# Reading a nanobody interface on an MpsC domain

A tyrosine sits on a loop, the lone exception in a site otherwise built from helices. Around it lies a mix of aliphatic and charged side chains. This surface belongs to our target, a Na+-translocating membrane potential-generating system MpsC domain-containing protein from Bacillaceae.

Target sequence: MNSSFKKQLSQLYNDINQEIYSAGVSKQTIDIQDNRIVIFAQTKRSPLISVLSERYSELTLSVDGALVMEYKLRLKENIEKRFGVKVNTIFKDYDSTSEHACTVIYLEQSLGI

Starting nanobody: EVQLLESGGGEVQPGGSLRLSCAASGFTLSSYFMSWYRQAPGKQREWVSVITPFGTTKYAESVKGRFTISRDNAKNTLYLQMSSLRAEDTAVYYCTSIPHGEDEVTFDSIYWGQGTLVTVKP

The predicted pose of the binder on its target:
């Protein structure tokens, strides 16, 4: 069911955020249309990134990029295993000023909901 | 006590290869972001590469395809395999460590080694 799927995906997203950034998310919205899932969430900026950004800008960018790569891999793997669907691609971005995250998941086939 | 000790620097001809090591003590290396920096004489320190606790790696554009960061968790040691070395790679190379998964990260949580010199002869 769409609502059960959204609930399970919301929990998975929060769990991955906790693993990668040591922080949960809040105020999630999940929008699904055909083969596209869009997740908006709020989450605190990692204390690591906040400290690094003051003096280590190049390292900060690289750490951010590496964490996003790991996040996408875990999200793809868990979506495919848990829901039996195939993920084509994931885009993810975070705006530290507003503390908003956006994730777009393209599936290889429509969810049929 | 946290310590990072780089080794493996030396003189090498252009196009040559060298492997740097960074032995870590006082912490479990695999739980940390580990990175390499370098500083050429009279230049600002520049980032080279990072490996995350999850094994994901990133490289500065100037070294991508020539350098490989890796680690040996059993030996608690970070490596930088350098190949196709150029004169502009001449620098003192430093490793650093930054904890992951703690809410209380400060500048005191960032450790630096003493550095190892790499010289690429003309």
């Amino acid at each position: 069911m769409n609502s059960s799927f959204k609930k399970q995906l919301s929990q998975l997203y929060n769990d991955i955020n906790q693993e990668i950034y040591s922080a949960g998310v809040s105020k999630q919205t999940i929008d699904i249309q055909d083969n596209r899932i869009v997740i908006f969430a709020q989450t605190k900026r990692s204390p690591l990134i906040s400290v690094l950004s003051e003096r280590y800008s190049e390292l900060t960018l690289s750490v951010d990029g590496a964490l996003v790569m790991e996040y996408k891999l875990r999200l793809k793997e868990n979506i495919e295993k848990r829901f039996g669907v195939k993920v084509n691609t994931i885009f993810k971005d975070y705006d530290s000023t507003s503390e908003h995250a956006c994730t777009v998941i393209y599936l290889e086939q429509s969810l049929g909901i | 006590e946290v310590q990072l000790l780089e080794s493996g620097g030396g003189e090498v001809q252009p196009g040559g290869s060298l492997r740097l090591s960074c032995a870590a003590s006082g912490f479990t290396l695999s739980s940390y972001f580990m990175s390499w920096y370098r500083q050429a004489p009279g230049k600002q320190r520049e980032w080279v590469s990072v490996i995350t606790p999850f094994g994901t790696t990133k490289y500065a554009e100037s070294v991508k395809g020539r350098f490989t960061i890796s680690r040996d968790n059993a030996k608690n040691t970070l490596y930088l395999q350098m190949s196709s070395l150029r004169a502009e790679d001449t620098a003192v190379y430093y490793c650093t460590s930054i904890p992951h998964g703690e809410d209380e990260v400060t500048f005191d949580s960032i450790y630096w080694g003493q550095g190892t010199l790499v010289t690429v002869k003309p």

Every structure and outcome here is computed, from predicted complexes judged at their interfaces, and none is measured. Residues are numbered sequentially along each chain, without an antibody numbering scheme. Each design mutates the baseline, meaning the best nanobody so far, and is compared with it.

## 1. What does F33->P do in CDR1?

Prediction: The design ranks lower than the starting nanobody.

Proline removes an aromatic ring and constrains the backbone. Neither version can be placed reliably on the target, however, so contacts cannot explain the drop. F33 stays.

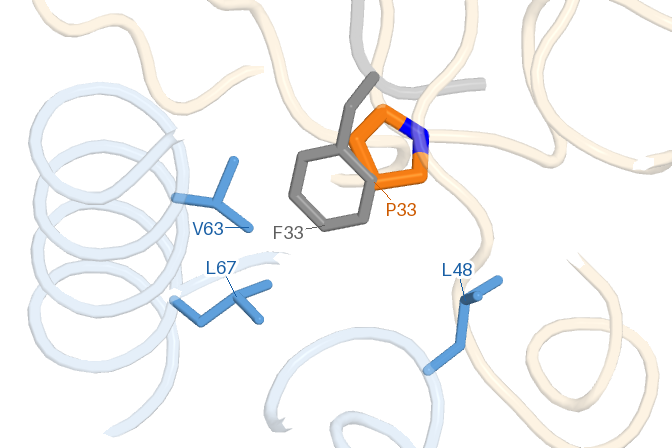
F33->P near target L48, V63 and L67, with the old side chain in gray, the new one in orange and target residues in blue. In every panel, a dashed line is a polar contact in that particular model; the text goes by what most predictions agree on, which may be fewer bonds.

## 2. How does F54->V fare in CDR2?

Prediction: It scores below the baseline.

Valine keeps the position hydrophobic but offers much less surface than phenylalanine. With the pose uncertain before and after, any loss of packing is conjecture. The binder keeps F54.

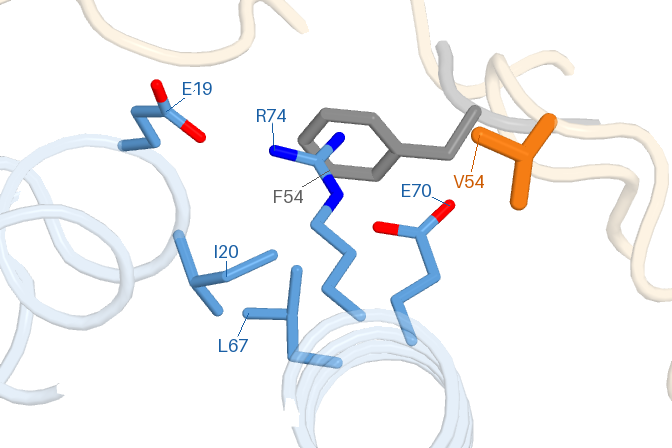
F54->V beside target E19, I20, L67, E70 and R74.

## 3. What happens with F33->Y, F54->I and D103->W together?

Prediction: Predicted binding is reduced.

CDR1 gains a hydroxyl, CDR2 trades a ring for a branched chain, and CDR3 swaps an acid for a large aromatic. There is still no trustworthy pose to interpret, and all three mutations are dropped.

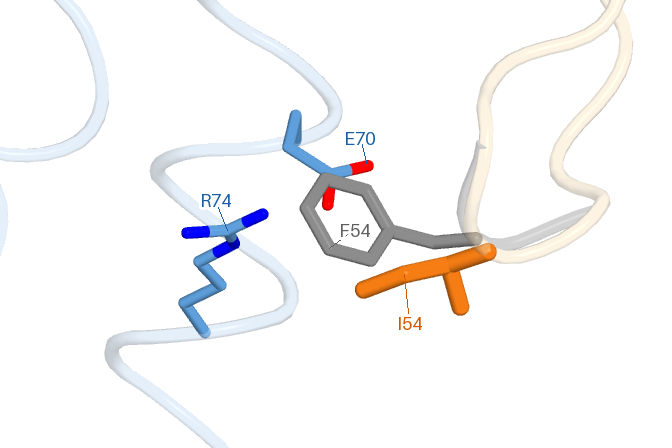
F54->I near target E70 and R74, with the old binder laid onto the new pose.

## 4. What is the effect of S35->M in CDR1?

Prediction: The variant underperforms in silico.

A small polar side chain becomes long and hydrophobic. The binding geometry remains unresolved, leaving the cause unclear, and the starting sequence is still the baseline.

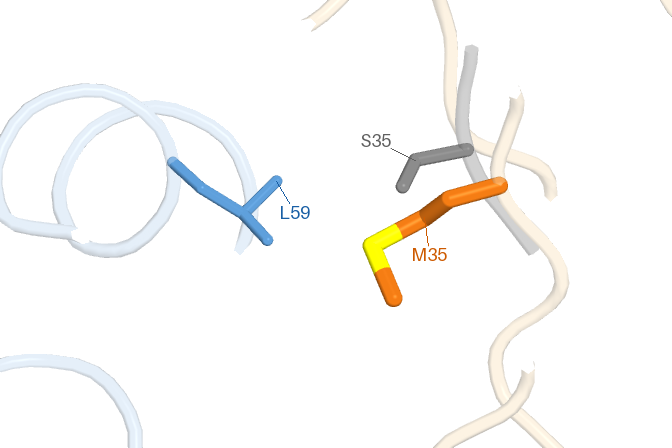
S35->M next to target L59.

## 5. What comes of combining T57->A, F107->E and I110->L?

Prediction: This design ranks far higher than the baseline.

The nanobody now has a well-defined modelled pose. In its CDR3, E107 lies against target R55 and forms a salt bridge with it, while L110 packs against the target's loop tyrosine, Y56. Binder A57, in CDR2, makes no consistent contact.

An acid suits arginine's positive charge, and leucine suits an aromatic neighbor, so the CDR3 changes are plausible contributors. No mutation is tested alone, though, and all three carry forward together.

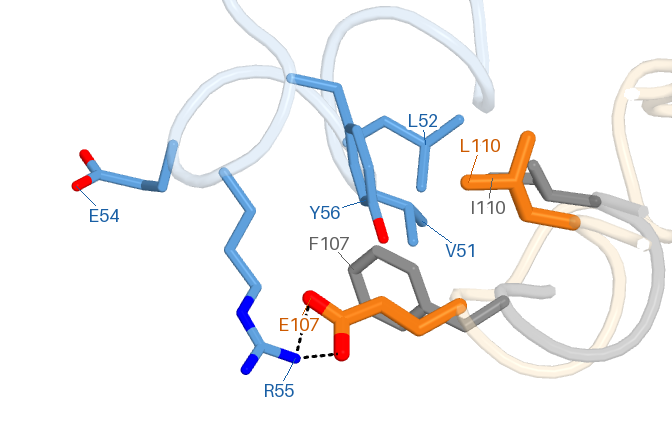
F107->E and I110->L among target V51, L52, E54, R55 and Y56.

## 6. Where does F33->I leave the design?

Prediction: It is a better predicted binder.

In CDR1, F33 contacts target L48, V63 and L67, whereas I33 touches only V63. Meanwhile, binder T52 and H100 both gain packing against target L67. The smaller hydrophobic side chain may let neighboring loops settle against the helix. I33 joins the baseline.

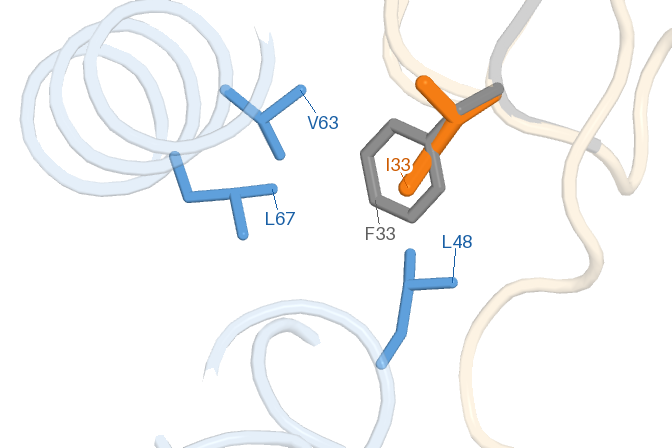
F33->I facing target L48, V63 and L67.

## 7. How does I33->L compare?

Prediction: Leucine scores below isoleucine.

L33 keeps the contact with target V63 and adds target L48, so no missing contact explains the result. Shape may matter: isoleucine branches next to the backbone, while leucine and phenylalanine carry their bulk farther out. I33 is retained.

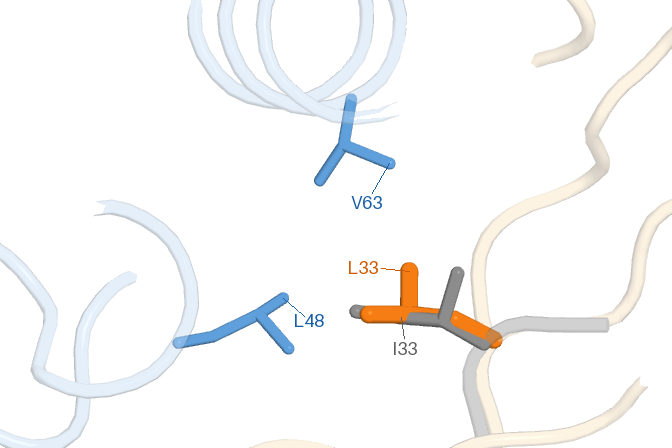
I33->L alongside target L48 and V63.

## 8. What does L110->W do in CDR3?

Prediction: Predicted binding is sharply reduced.

Binder L110 rests on target Y56, and tryptophan extends that contact to L52 and L59. Elsewhere, binder I33 picks up target L48, but binder K58 loses target G65 and binder H100 loses target L67.

The bulky ring may shift the whole nanobody, gaining local contacts at the expense of the overall fit. L110 stays.

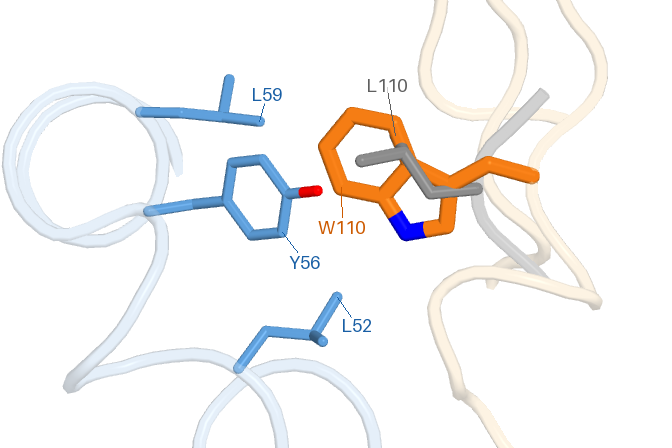
L110->W with target L52, Y56 and L59.

## 9. How do F54->D, I98->T and H100->W fare as a set?

Prediction: The design ranks far lower.

In the baseline, CDR2's F54 lies against target I20, L67, E70 and R74. In CDR3, I98 packs with target L48 and L52, while H100 touches target L67 and hydrogen-bonds to the backbone of target I20.

The variant has no dependable pose. Making two hydrophobic contacts polar could be costly, as could the added bulk of tryptophan, but these effects cannot be separated. None of the mutations is kept.

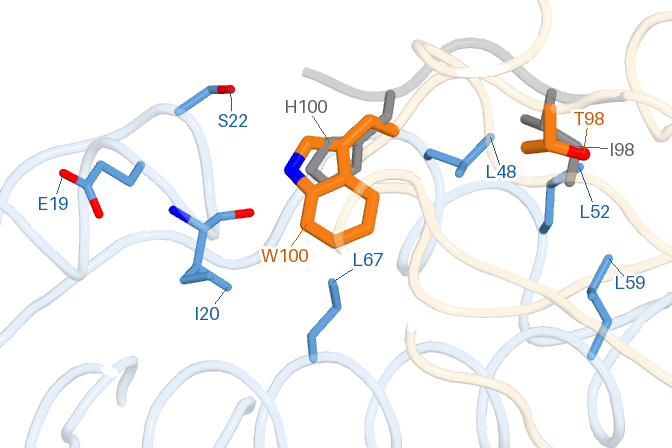
H100->W and I98->T laid onto the earlier design's pose, near target residues including I20, L48, L52 and L67.

## 10. What about I98->Q on its own?

Prediction: This is a much poorer predicted binder.

Binder I98 sits against target L48 and L52, and with glutamine in its place the nanobody can no longer be positioned with confidence. Leucine side chains offer an amide no hydrogen-bond partners, which suggests that this CDR3 position needs to be hydrophobic. I98 remains.

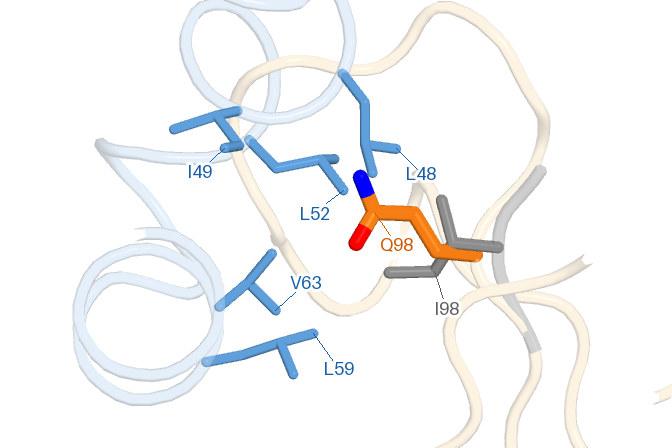
I98->Q laid onto the earlier design's pose, among target L48, I49, L52, L59 and V63.

## 11. What follows from E102->D in CDR3?

Prediction: Predicted binding is essentially unchanged.

Binder E102 only grazes target P47, and the shorter aspartate has no persistent contact. Binder F54 also loses its packing against target R74, at no evident cost. Position 102 seems peripheral enough to accept either acid, and the baseline keeps E102.

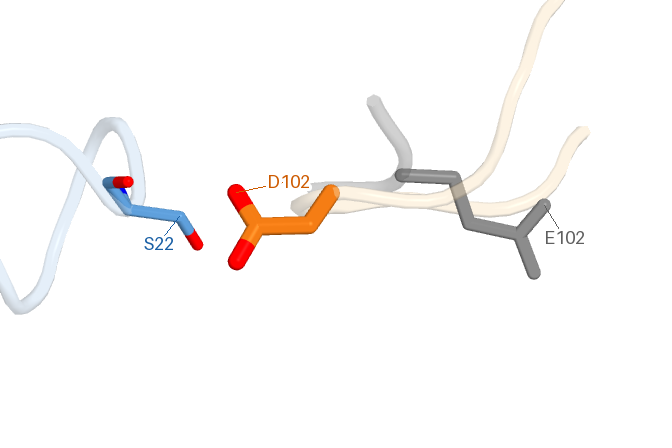
E102->D near target S22.

## 12. How does the design respond to P99->F in CDR3?

Prediction: It scores about level with the baseline.

Binder P99 brushes target L48, while phenylalanine finds no regular partner. Binder V105 and L110 gain packing with target V51 and L59, respectively, but binder H100 loses its hydrogen bond to target I20 and its contact with target L67. The gains and losses may cancel. P99 stays.

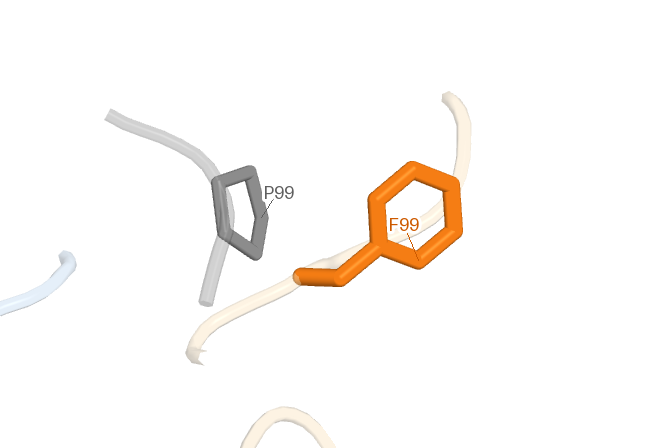
P99->F, with no target residue close enough to be drawn.

## 13. What do T52->N, I98->T and P99->E do together?

Prediction: The combination underperforms by a wide margin in silico.

Before the change, T52 in CDR2 contacts target L67. In CDR3, I98 meets target L48 and L52, and P99 skims L48. Afterward, the pose is uncertain.

All three mutations put more polar groups where the target presents leucines. Design 10 makes the loss of I98 a reasonable suspect, although threonine is not tested alone. The baseline stands.

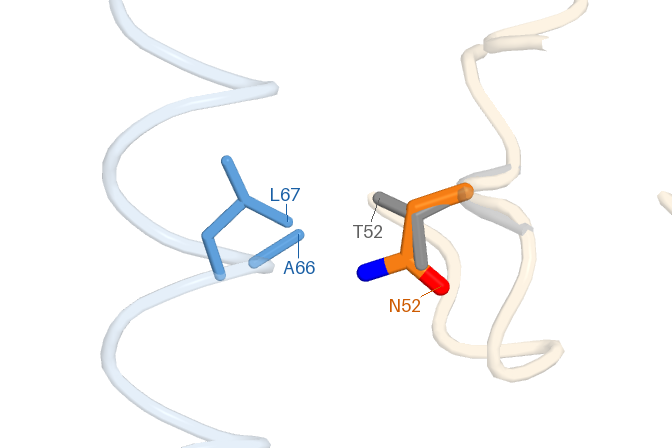
T52->N laid onto the earlier design's pose, beside target A66 and L67.

## 14. Where do F54->E, P99->I and L110->M place the design?

Prediction: It scores far below the baseline.

The original F54 in CDR2 spans target I20, L67, E70 and R74. In CDR3, P99 lightly touches target L48 and L110 leans on target Y56. The variant yields no reliable pose.

As in design 9, an acid replaces the ring at position 54, where it might lose packing and repel target E70. Both designs carry other mutations, so that reading is tentative. The set is dropped.

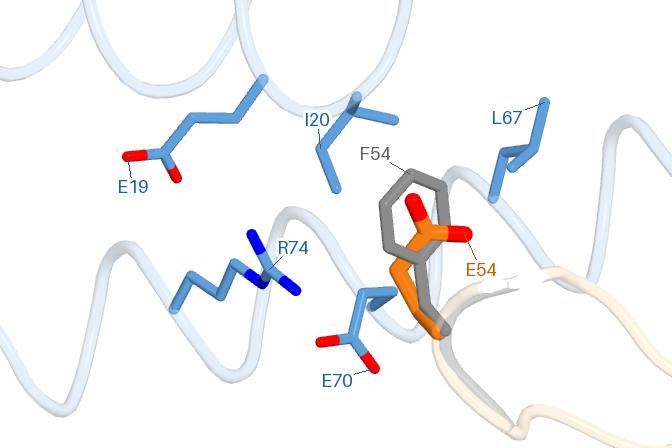
F54->E laid onto the earlier design's pose, with target E19, I20, L67, E70 and R74.

## 15. What is the effect of T106->I in CDR3?

Prediction: The variant outperforms the baseline in silico.

Binder T106 hardly reaches target V51 and L52, whereas I106 packs against P47, L48 and V51. Isoleucine keeps threonine's branching but replaces its hydroxyl with hydrocarbon, which probably suits this nonpolar patch.

Elsewhere, binder P99 gains contact with target L52. Binder T56 trades its hydrogen bond to target E70 for packing there and a hydrogen bond to the backbone of target A66. Binder H100 loses its links to target I20 and L67. I106 carries forward.

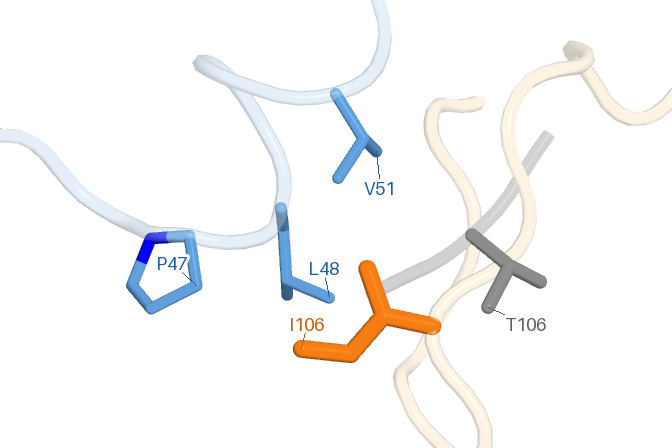
T106->I beside target P47, L48 and V51.

## 16. How does K58->T fare in CDR2?

Prediction: The design ranks lower.

Binder K58 lies along a target helix, touching S62, G65, A66 and M69. Threonine keeps A66 and hydrogen-bonds to the backbone of S62, but gives up G65 and M69. Binder T56 also returns to hydrogen-bonding with target E70, losing its packing there and its bond to target A66.

Lysine's long chain appears to be worth more than threonine's new hydrogen bond. K58 is retained.

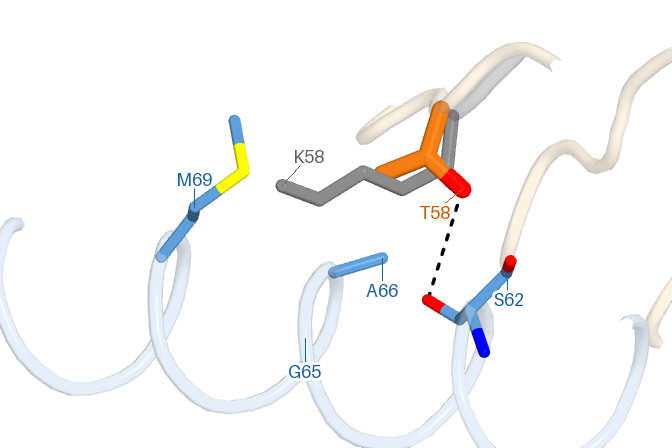
K58->T along target S62, G65, A66 and M69.

## 17. What happens with A57->L, I98->V and S109->N?

Prediction: Predicted binding is greatly reduced.

In CDR2, position 57 only grazes target M69 with either side chain. In CDR3, I98 contacts target I49 and L52, but the shorter valine keeps only L52. Binder S109 hydrogen-bonds to target Y56, while asparagine merely brushes R55 and Y56.

Other contacts disappear too: binder P99 with target L52, binder I106 with target L48, and the hydrogen bond from binder D108's backbone to target R55. CDR3 seems to loosen as a unit, though no single mutation can be blamed. None is kept.

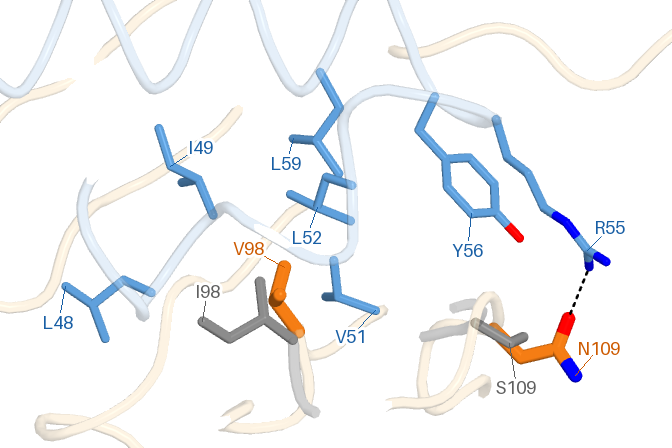
I98->V and S109->N among target residues including I49, L52, R55 and Y56.

## What this target wants from a binder

Design 15 is the best overall and ranks far higher than the start, with a confidently predicted interface. It carries F33->I, T57->A, T106->I, F107->E and I110->L.

Final nanobody: EVQLLESGGGEVQPGGSLRLSCAASGFTLSSYIMSWYRQAPGKQREWVSVITPFGTAKYAESVKGRFTISRDNAKNTLYLQMSSLRAEDTAVYYCTSIPHGEDEVIEDSLYWGQGTLVTVKP

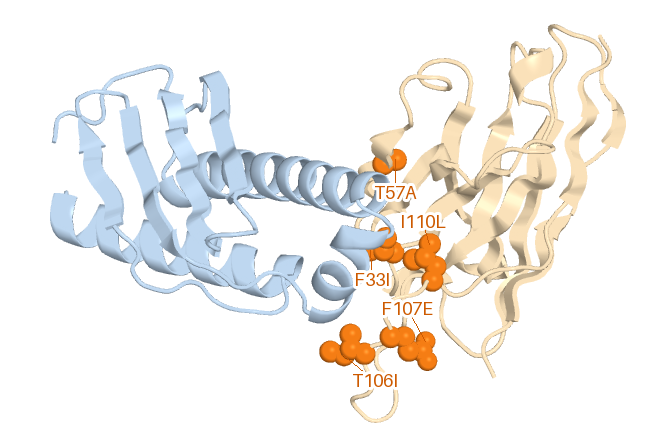
The whole final complex, with the target in pale blue, the binder in pale orange and side chains that differ from the start as orange spheres.

The predictions favor medium-sized aliphatic side chains over the target's hydrophobic patch. Binder I33 meets target I49 and V63, binder I98 meets I49 and L52, and binder I106 covers P47, L48 and V51. Binder L110 fits against target L52, Y56 and L59.

Beside that patch, they favor polar partners in CDR3: a small hydroxyl at S109 to hydrogen-bond with target Y56, and an acid for target R55. Binder E107 supplies that salt bridge when it is introduced, but D108 does so in the final model.

Along the target's helical stretch from E58 to E70, the favored design spreads its packing over binder W47 in the framework and V50, T52, F54, T56 and K58 in CDR2. The comparisons support a long side chain at binder position 58 and, more tentatively, an aromatic ring at 54.

The predictions argue against a polar residue at binder position 98, tryptophan at 110, and leucine or phenylalanine in place of I33. Acids at 54 also look risky, though they appear only alongside other mutations. Positions 99 and 102 show some tolerance. Throughout, modelled binding seems to depend more on matching shape and chemistry than on how many target residues a side chain can reach.